The target, a ribosomal-protein-L7p-serine acetyltransferase from Liquorilactobacillus, had this sequence: MFTYAEFTLGNDQIKLTLPDKRQATDLFQAIEHDRQELERWMPWTKATNSIKDEENFINYAREQVIQNKLLELVIVINKTAAGMADLHNIDWENRRAEVGYWLSSDFQGRGIMTETVKRLIKTAFADWSLHKIIIQADNENLASQAVARRLGFSKEAVLKEQLYSGKEFHDLVVYTQLINDWSK

The starting design, a 67-residue minibinder, had this one: MSKESAIFLIKYTLYLIVEKNPKLKKYADNIYKELSKNPEDPTDFSGASDERLKEARKIVKEVFLKN

Modelled complex:
């Protein structure tokens, strides 16, 4: 409905849209398809057990977007809503934000997430005048870390045993980029 | 925040206001009419001043949150 950005990669047409309740069915189906893998890295997945739960998240996200507390984008690939990417934990006083993302396994490995996050970085630095952008990932989540590395983020820290998941502790890797290091 | 982002968020907020309460369609239409300086494109807010856009964004956000 409301297209924030769009691009083409190979034969795929990608639109990054603001959230719409009509996308809840596609997004829930994508979550169900990849549930086991998503639950490994994305704790919120355990709270999303129905299309209605996804609708409730969409409603929450829209309110946060309106209040400048979140930029939530739905990744629409050839008319199918297949993932999300966001700027969250936005600290306007200290001019920093965190990036989050997930994409259906059916569409991974095509450069879609890298290009999507590149546009969030441009919004953060060029449009919103933020100073620092952060990507956090489980140390074992190599796919998420690869997106950060491809976009020129630096590994700033490893927070030992920061995460509790699956009845064990995991390290959290912190990737960052400063506006002065951004090569757009 | 850029002028483009302000315009985009005003339009999104107006869309959500009407989605939530269809009786507010006339309110949304009036905001479009006030902000558009292009008589051939009532959705073109690029001619509105930065001050006007900042005020409009504040007002439409308040209307959304109250309704």
């Amino acid at each position: 409905m409301f297209t924030y950005a769009e691009f083409t990669l190979g034969n795929d047409q990608i639109k990054l849209t603001l959230p719409d309740k009509r996308q809840a069915t596609d997004l829930f189906q994508a979550i169900e398809h990849d549930r086991q893998e998503l639950e490994r890295w994305m704790p919120w997945t355990k709270a999303t057990n129905s299309i209605k739960d996804e609708e409730n998240f969409i409603n929450y996200a829209r309110e946060q977007v309106i209040q400048n507390k979140l930029l939530e984008l739905v990744i629409v690939i050839n008319k199918t809503a297949a993932g999300m990417a966001d700027l969250h934990n936005i600290d306007w006083e200290n001019r920093r934000a965190e990036v989050g993302y997930w994409l259906s396994s059916d569409f991974q490995g095509r450069g879609i997430m890298t290009e999507t996050v590149k546009r969030l970085i441009k919004t953060a630095f060029a449009d919103w005048s933020l100073h620092k952008i952060i990507i956090q990932a489980d140390n074992e989540n190599l796919a998420s870390q690869a997106v950060a590395r491809r976009l020129g983020f630096s590994k700033e820290a490893v927070l030992k045993e920061q995460l509790y998941s699956g009845k064990e502790f995991h390290d959290l890797v912190v990737y960052t980029q400063l506006i002065n290091d951004w090569s757009k | 925040m850029s002028k483009e982002s302000a315009i985009f968020l005003i339009k999104y907020t107006l869309y959500l206001i009407v989605e939530k309460n269809p009786k507010l369609k006339k309110y949304a239409d009036n905001i479009y009419k006030e902000l558009s300086k292009n008589p051939e494109d009532p959705t073109d807010f690029s001619g509105a001043s930065d001050e006007r856009l900042k005020e409009a964004r504040k007002i439409v956000k308040e209307v959304f949150l109250k309704n």

The site on the target combined a helical stretch (R62, E63, V65, I66 and Q67, followed by loop residue N68), the N-terminal region (F2, T3, Y4 and L18 to R22) and a patch around D127 and W128. The binder laid its first helix across the first two regions, set its third helix against the helical stretch, and reached D127 and W128 with its N-terminus. Nothing was tested in the laboratory, so all structures and effects on binding here are computed predictions. A script chose the substitutions, and each step was built on the running best and compared with it.

## Step 1: K26E and R57E

Binder K26, in helix 2, had no steady contact with the target, while R57, in helix 3, hydrogen-bonded to target N68 and the backbone of I66. With K26E and R57E together, the design was predicted to bind worse and was set aside. E26 remained away from the target, and E57 only grazed N68. Binder K61 picked up the bond to the I66 backbone and M1 reached target W92, but these gains apparently did not offset the changes.

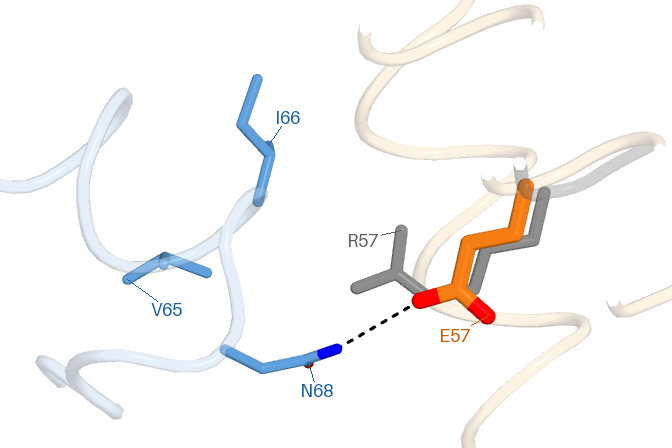
R57E beside target V65, I66 and N68, with the old side chain gray, the new one orange and target residues blue. Dashes in these pictures mark polar contacts in a single prediction; the discussion ignores those that don't recur across predictions.

## Step 2: Y12Q

Y12Q replaced a tyrosine in the middle of helix 1 that packed against target F2, L18, R62, V65 and I66 and hydrogen-bonded to the backbone of P19. Predicted affinity was far lower, and the substitution was dropped. The model could no longer place the binder with confidence. Glutamine can form hydrogen bonds, but it probably lacked the broad ring needed to fill this largely hydrophobic pocket.

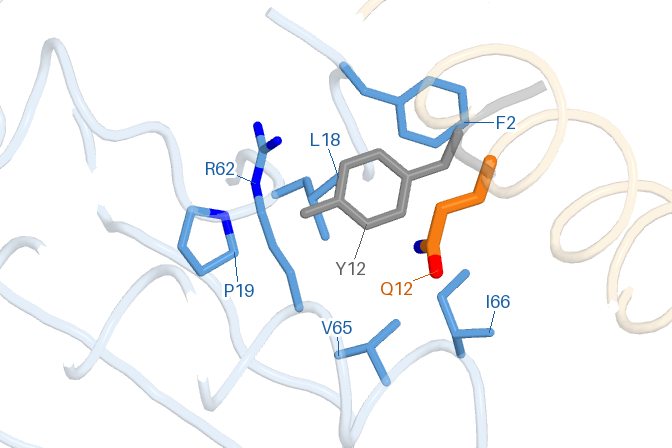
Y12Q among target F2, L18, P19, R62, V65 and I66.

## Step 3: K26E

K26E was tried alone, reversing the charge of a binder residue with no lasting target contact. It was predicted to be tolerated, with essentially no change, and the starting design remained the running best. E26 made no steady contact either. This suggested that the setback in step 1 came from R57E or from the pairing.

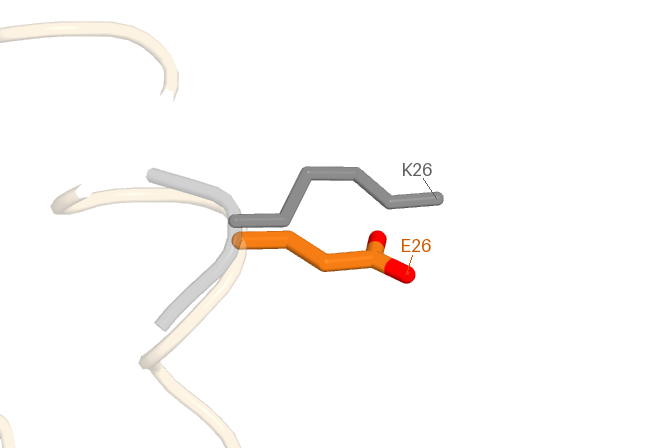
K26E, with no target residue near enough to be drawn.

## Step 4: E19Y and K61Y

Binder E19, in helix 1, formed a salt bridge with target R62 while lying near the like-charged D20, and K61, in helix 3, packed on target I66. E19Y and K61Y made both tyrosine. The modelled interface deteriorated sharply, and neither was kept. Y19 packed on R62 without the salt bridge, and Y61 packed on target I66 and Q67, hydrogen-bonding to Q67. The binder's N-terminus also shifted, with M1 leaving target W128 for N68. The lost charge pair was a plausible cause, though the two substitutions could not be separated.

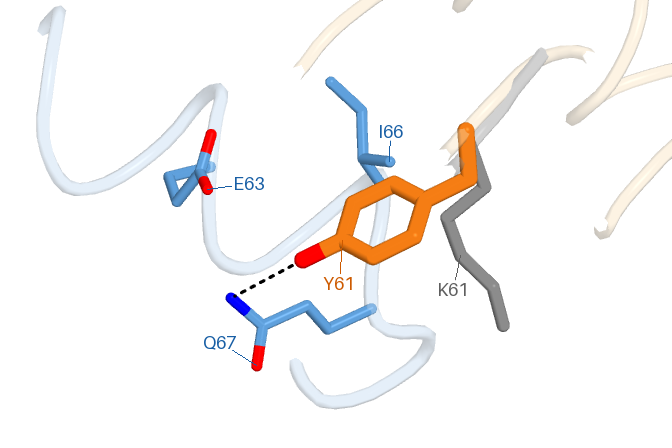
K61Y near target E63, I66 and Q67.

## Step 5: R57E and V60L

R57E again removed the arginine that bonded to target I66 and N68, this time alongside V60L, at a helix 3 position with no steady target contact. The pair was predicted to bind better and became the running best. E57 hydrogen-bonded to N68, while L60 stayed out of contact. Binder K61 now packed on target Q67, and L16 lost its packing on I66. Leucine favors helices more than valine does and may have steadied helix 3, but V60L was never tested alone.

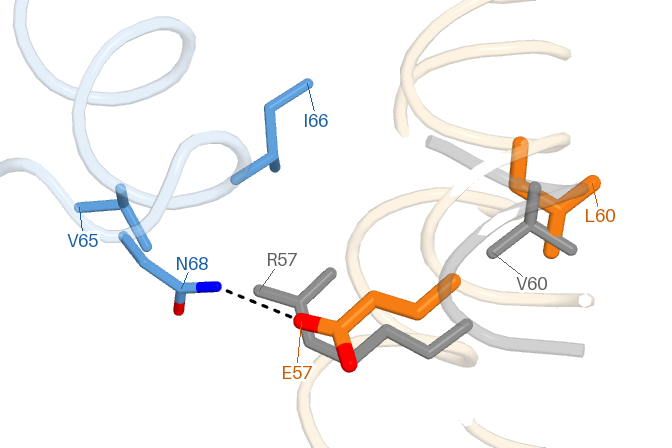
R57E and V60L, shown with target V65, I66 and N68.

## Step 6: M1L and L9E

In the running best, binder M1 packed on target W128 and made a backbone hydrogen bond with D127, and L9, in helix 1, packed on target V65 and I66. M1L with L9E was predicted to be severely damaging and was discarded. No reliable bound arrangement emerged. Pressing a charged glutamate against valine and isoleucine seemed the likelier problem, although M1L may have contributed.

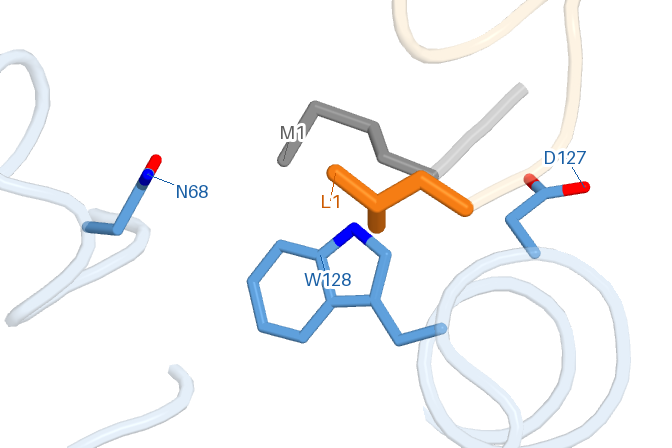
M1L near target N68, D127 and W128.

## Step 7: M1F, S2D, F8K and E19L

This step combined M1F, S2D, F8K and E19L. Binder M1 and S2 had held the patch at target W128 and D127, F8 had packed on target F2, T3, Y4 and L18, and E19 had paired with R62. By the model, the variant was much less likely to bind, and it was abandoned. Its position on the target was too uncertain to read contacts from. Possible causes included an aspartate facing D127, a lysine in a hydrophobic spot and the loss of the salt bridge.

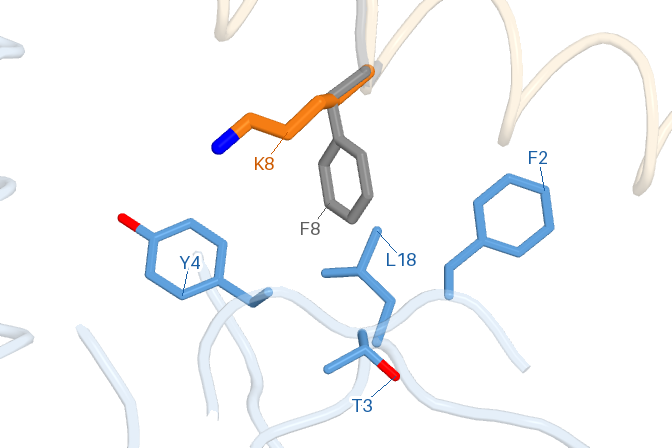
F8K with target F2, T3, Y4 and L18, the variant laid onto the earlier design's pose.

## Step 8: L16E and E19Q

L16E and E19Q moved a negative charge one turn along helix 1, where L16 had packed on target R62 and E19 had formed the salt bridge with it. Predicted affinity fell steeply, so the running best stood. E16 took over the salt bridge and packed on R62 and target I66, while Q19 had no steady partner. A bridge from this position was apparently no replacement, perhaps because it put a charge against hydrophobic I66.

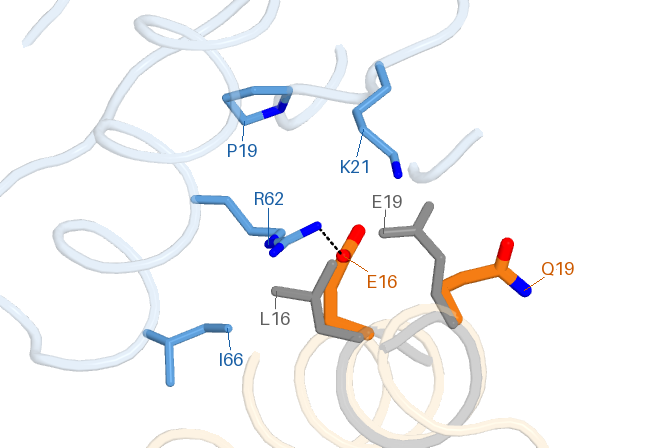
L16E and E19Q with target P19, K21, R62 and I66.

## Step 9: F8Y and L65E

F8Y added a hydroxyl to the binder ring lying on target F2, T3, Y4 and L18, and L65E replaced a helix 3 leucine that just brushed target Q67. The design was predicted to bind far worse and was not retained. Y8 kept the packing and hydrogen-bonded to the backbone of F2, T3 and Y4, and E65 bonded to Q67. Binder K61 traded its packing on Q67 for a bond to the target I66 backbone. The contacts did not explain the drop, though new hydrogen bonds may fail to repay the cost of shedding water.

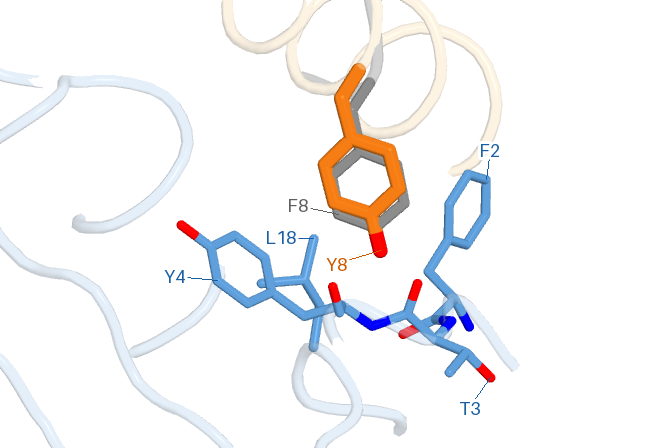
F8Y against target F2, T3, Y4 and L18.

## Step 10: E19G and E57S

E19G and E57S shortened the binder glutamates that engaged target R62 and N68, respectively. The modelled interface deteriorated greatly, and both were rejected. Neither new residue held a steady contact, and binder S2 and S5 lost their hydrogen bonds to target D127, although K61 gained one to the I66 backbone. Besides giving up those polar contacts, the variant may have had a less stable helix 1, since glycine disfavors helices.

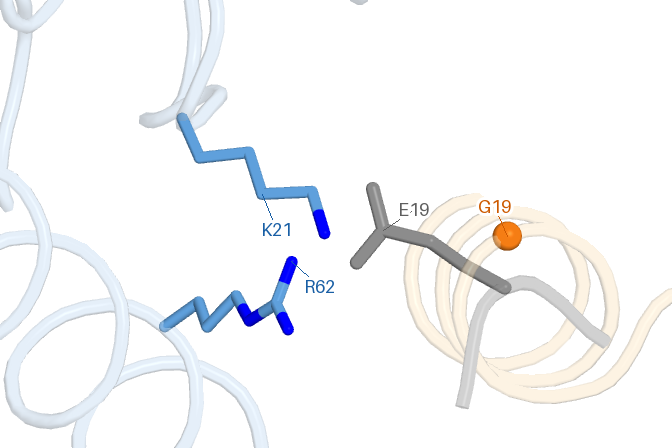
E19G near target K21 and R62.

## Step 11: Y15D

Binder Y15, in helix 1, packed on target F2 and hydrogen-bonded to D20. Y15D was predicted to be damaging, and the tyrosine stayed. D15 still touched F2, but the bond to D20 was gone. A small acidic side chain probably covered F2 less well, and it could not donate a hydrogen bond to another aspartate.

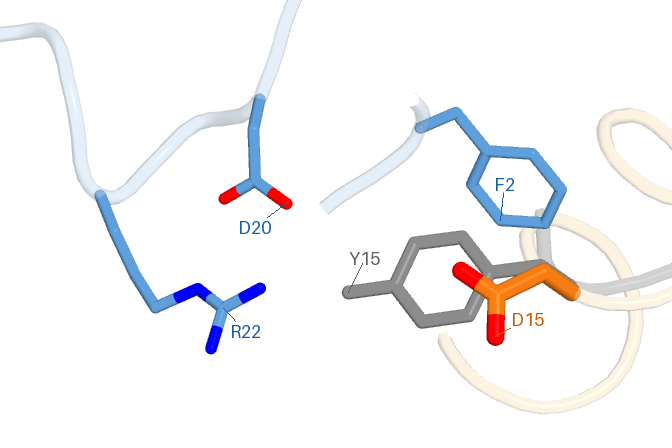
Y15D with target F2, D20 and R22.

## Step 12: K23D

K23D changed a binder loop residue that had no regular contact with the target. Predicted affinity was lower, and the substitution was not carried forward. D23 made no steady contact either, yet the distant S2 and S5 lost their hydrogen bonds to target D127. Local contacts offered no explanation, and any effect was presumably indirect, through the loop's shape or the binder's charge.

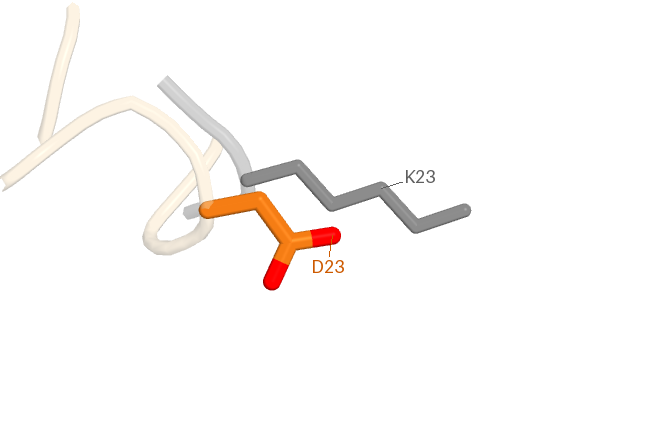
K23D, with no target residue within drawing range.

## Step 13: F8Y and E57R

F8Y returned at the ring packed on target F2, T3, Y4 and L18, now with E57R, which restored the original arginine at the binder position bonded to target N68. This design was less likely to bind, by the model, and was dropped. R57 kept a bond to N68, and Y8 retained the packing while bonding to the backbone of F2 and T3. Both designs containing Y8 had now fared poorly, which hinted that the hydroxyl was unhelpful without isolating it.

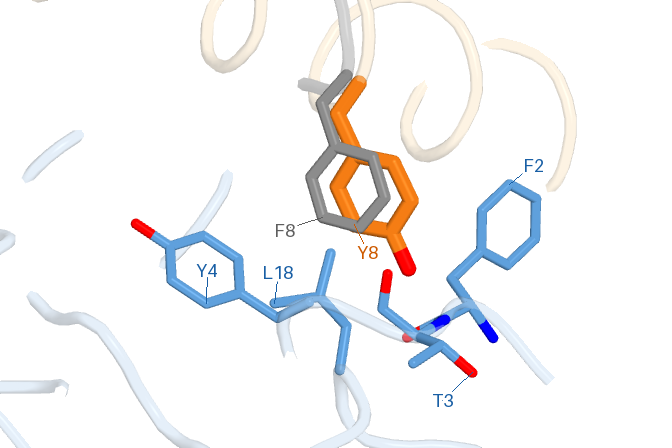
F8Y beside target F2, T3, Y4 and L18.

## Step 14: S2N and E19M

Binder S2 hydrogen-bonded to target D127 through both backbone and side chain, and E19 paired with target R62. S2N with E19M was predicted to bind much worse, leaving the running best unchanged. N2 still bonded to D127 and also packed on it, but binder S5 lost its bond there, and M19 found no steady partner. The missing salt bridge and the disturbed bonding around D127 were both possible causes.

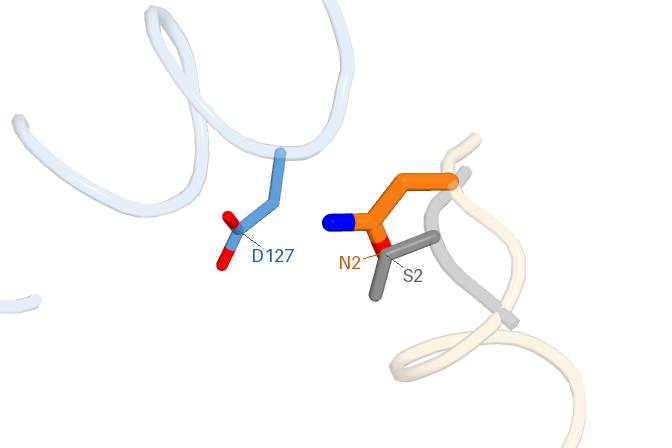
S2N next to target D127.

## Step 15: K61L

K61L replaced the helix 3 lysine that packed on target Q67. The modelled interface improved, and this design became the running best. L61 packed on both I66 and Q67, and binder L16 regained its contact with I66. A compact, uncharged side chain probably completed the hydrophobic cover around target I66 better than a flexible lysine had.

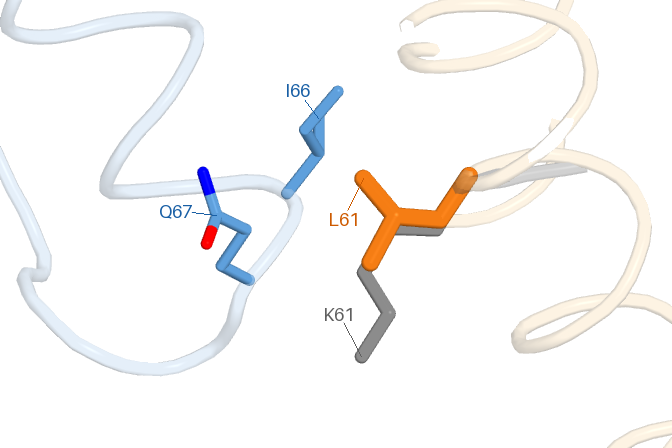
K61L against target I66 and Q67.

## Step 16: M1Y

M1Y put an aromatic ring at the binder's N-terminus, where methionine packed on target W128 and made a backbone bond with D127. Predicted affinity was lower, so methionine was retained. Y1 packed on W128 and on target N68, hydrogen-bonding to the latter, but the backbone bond to D127 disappeared. The bulkier ring may have drawn the terminus out of position.

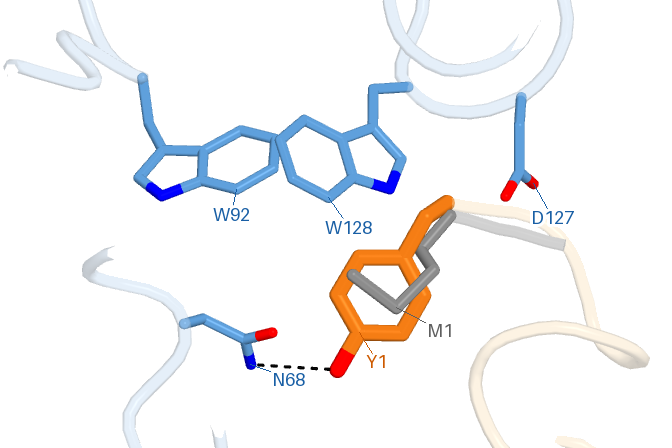
M1Y among target N68, W92, D127 and W128.

## Step 17: A6K, K26E, K54E and F64Y

A6K, K26E and K54E changed binder positions in helices 1, 2 and 3 that lacked steady target contacts, while F64Y altered a helix 3 ring packed on target E63 and I66. The combination was predicted to be advantageous and became the running best. Y64 preserved the packing and added a hydrogen bond to E63, whereas the other new residues stayed off the target. A hydroxyl suits a neighboring carboxylate, but the altered charges could also have helped, so no single substitution earned the credit.

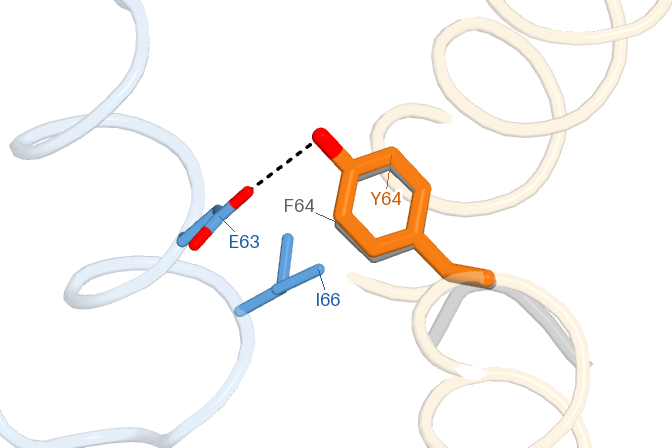
F64Y with target E63 and I66.

## Step 18: E19Q

E19Q alone removed the charge from the binder glutamate that paired with target R62 and lay near D20. The design was predicted to bind worse, and E19 was kept. Q19 hydrogen-bonded to R62 but could not form a salt bridge. The attraction to R62 therefore seemed to outweigh any repulsion from D20, consistent with the poorer predictions for every other variant that replaced E19.

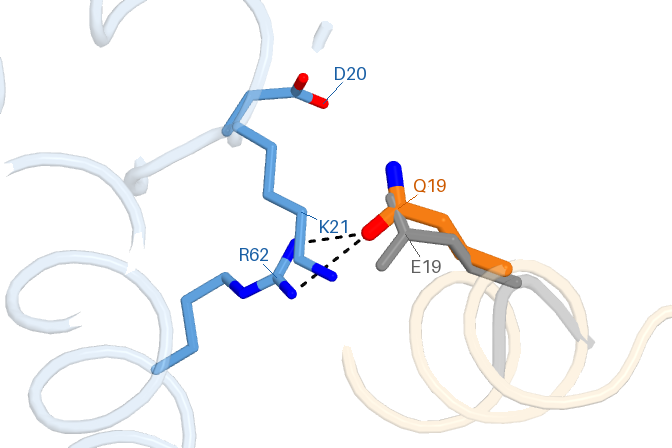
E19Q near target D20, K21 and R62.

## The final design and what the target favors

The best design overall came from step 17 and carried A6K, K26E, K54E, R57E, V60L, K61L and F64Y. It was predicted to bind far better than the start, with a confidently modelled interface.

Its sequence was: MSKESKIFLIKYTLYLIVEKNPKLKEYADNIYKELSKNPEDPTDFSGASDERLEEAEKILLEVYLKN

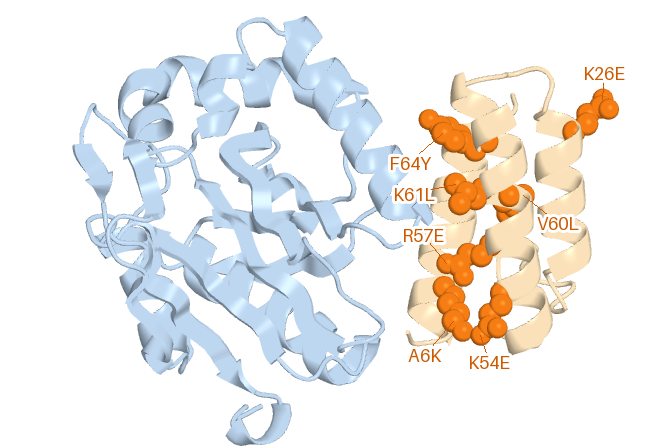
The final complex, with the target pale blue, the binder pale orange and the side chains that differ from the start as orange spheres.

The predictions favored an aromatic core on binder helix 1: Y12 in the pocket formed by target F2, L18, V65 and I66, Y15 spanning F2 and D20, and, on less direct evidence, phenylalanine at position 8. Around target I66 they favored hydrophobic side chains, most clearly leucine at binder position 61 and probably also at 9 and 16.

At the edges, the predictions favored specific polar partners: glutamate at binder position 19 for target R62, and S2 and S5 for D127, with methionine at position 1 resting on W128. Binder E57 facing target N68 and Y64 facing E63 belonged to the best design, although each arrived with other substitutions.

The predictions argued against shrinking Y12 or Y15, placing charges against the hydrophobic patch, neutralizing E19 and disturbing the N-terminal hold on target D127. Added hydrogen bonds did not reliably raise predicted affinity, and even a residue away from the interface, such as binder K23, was not necessarily free to change.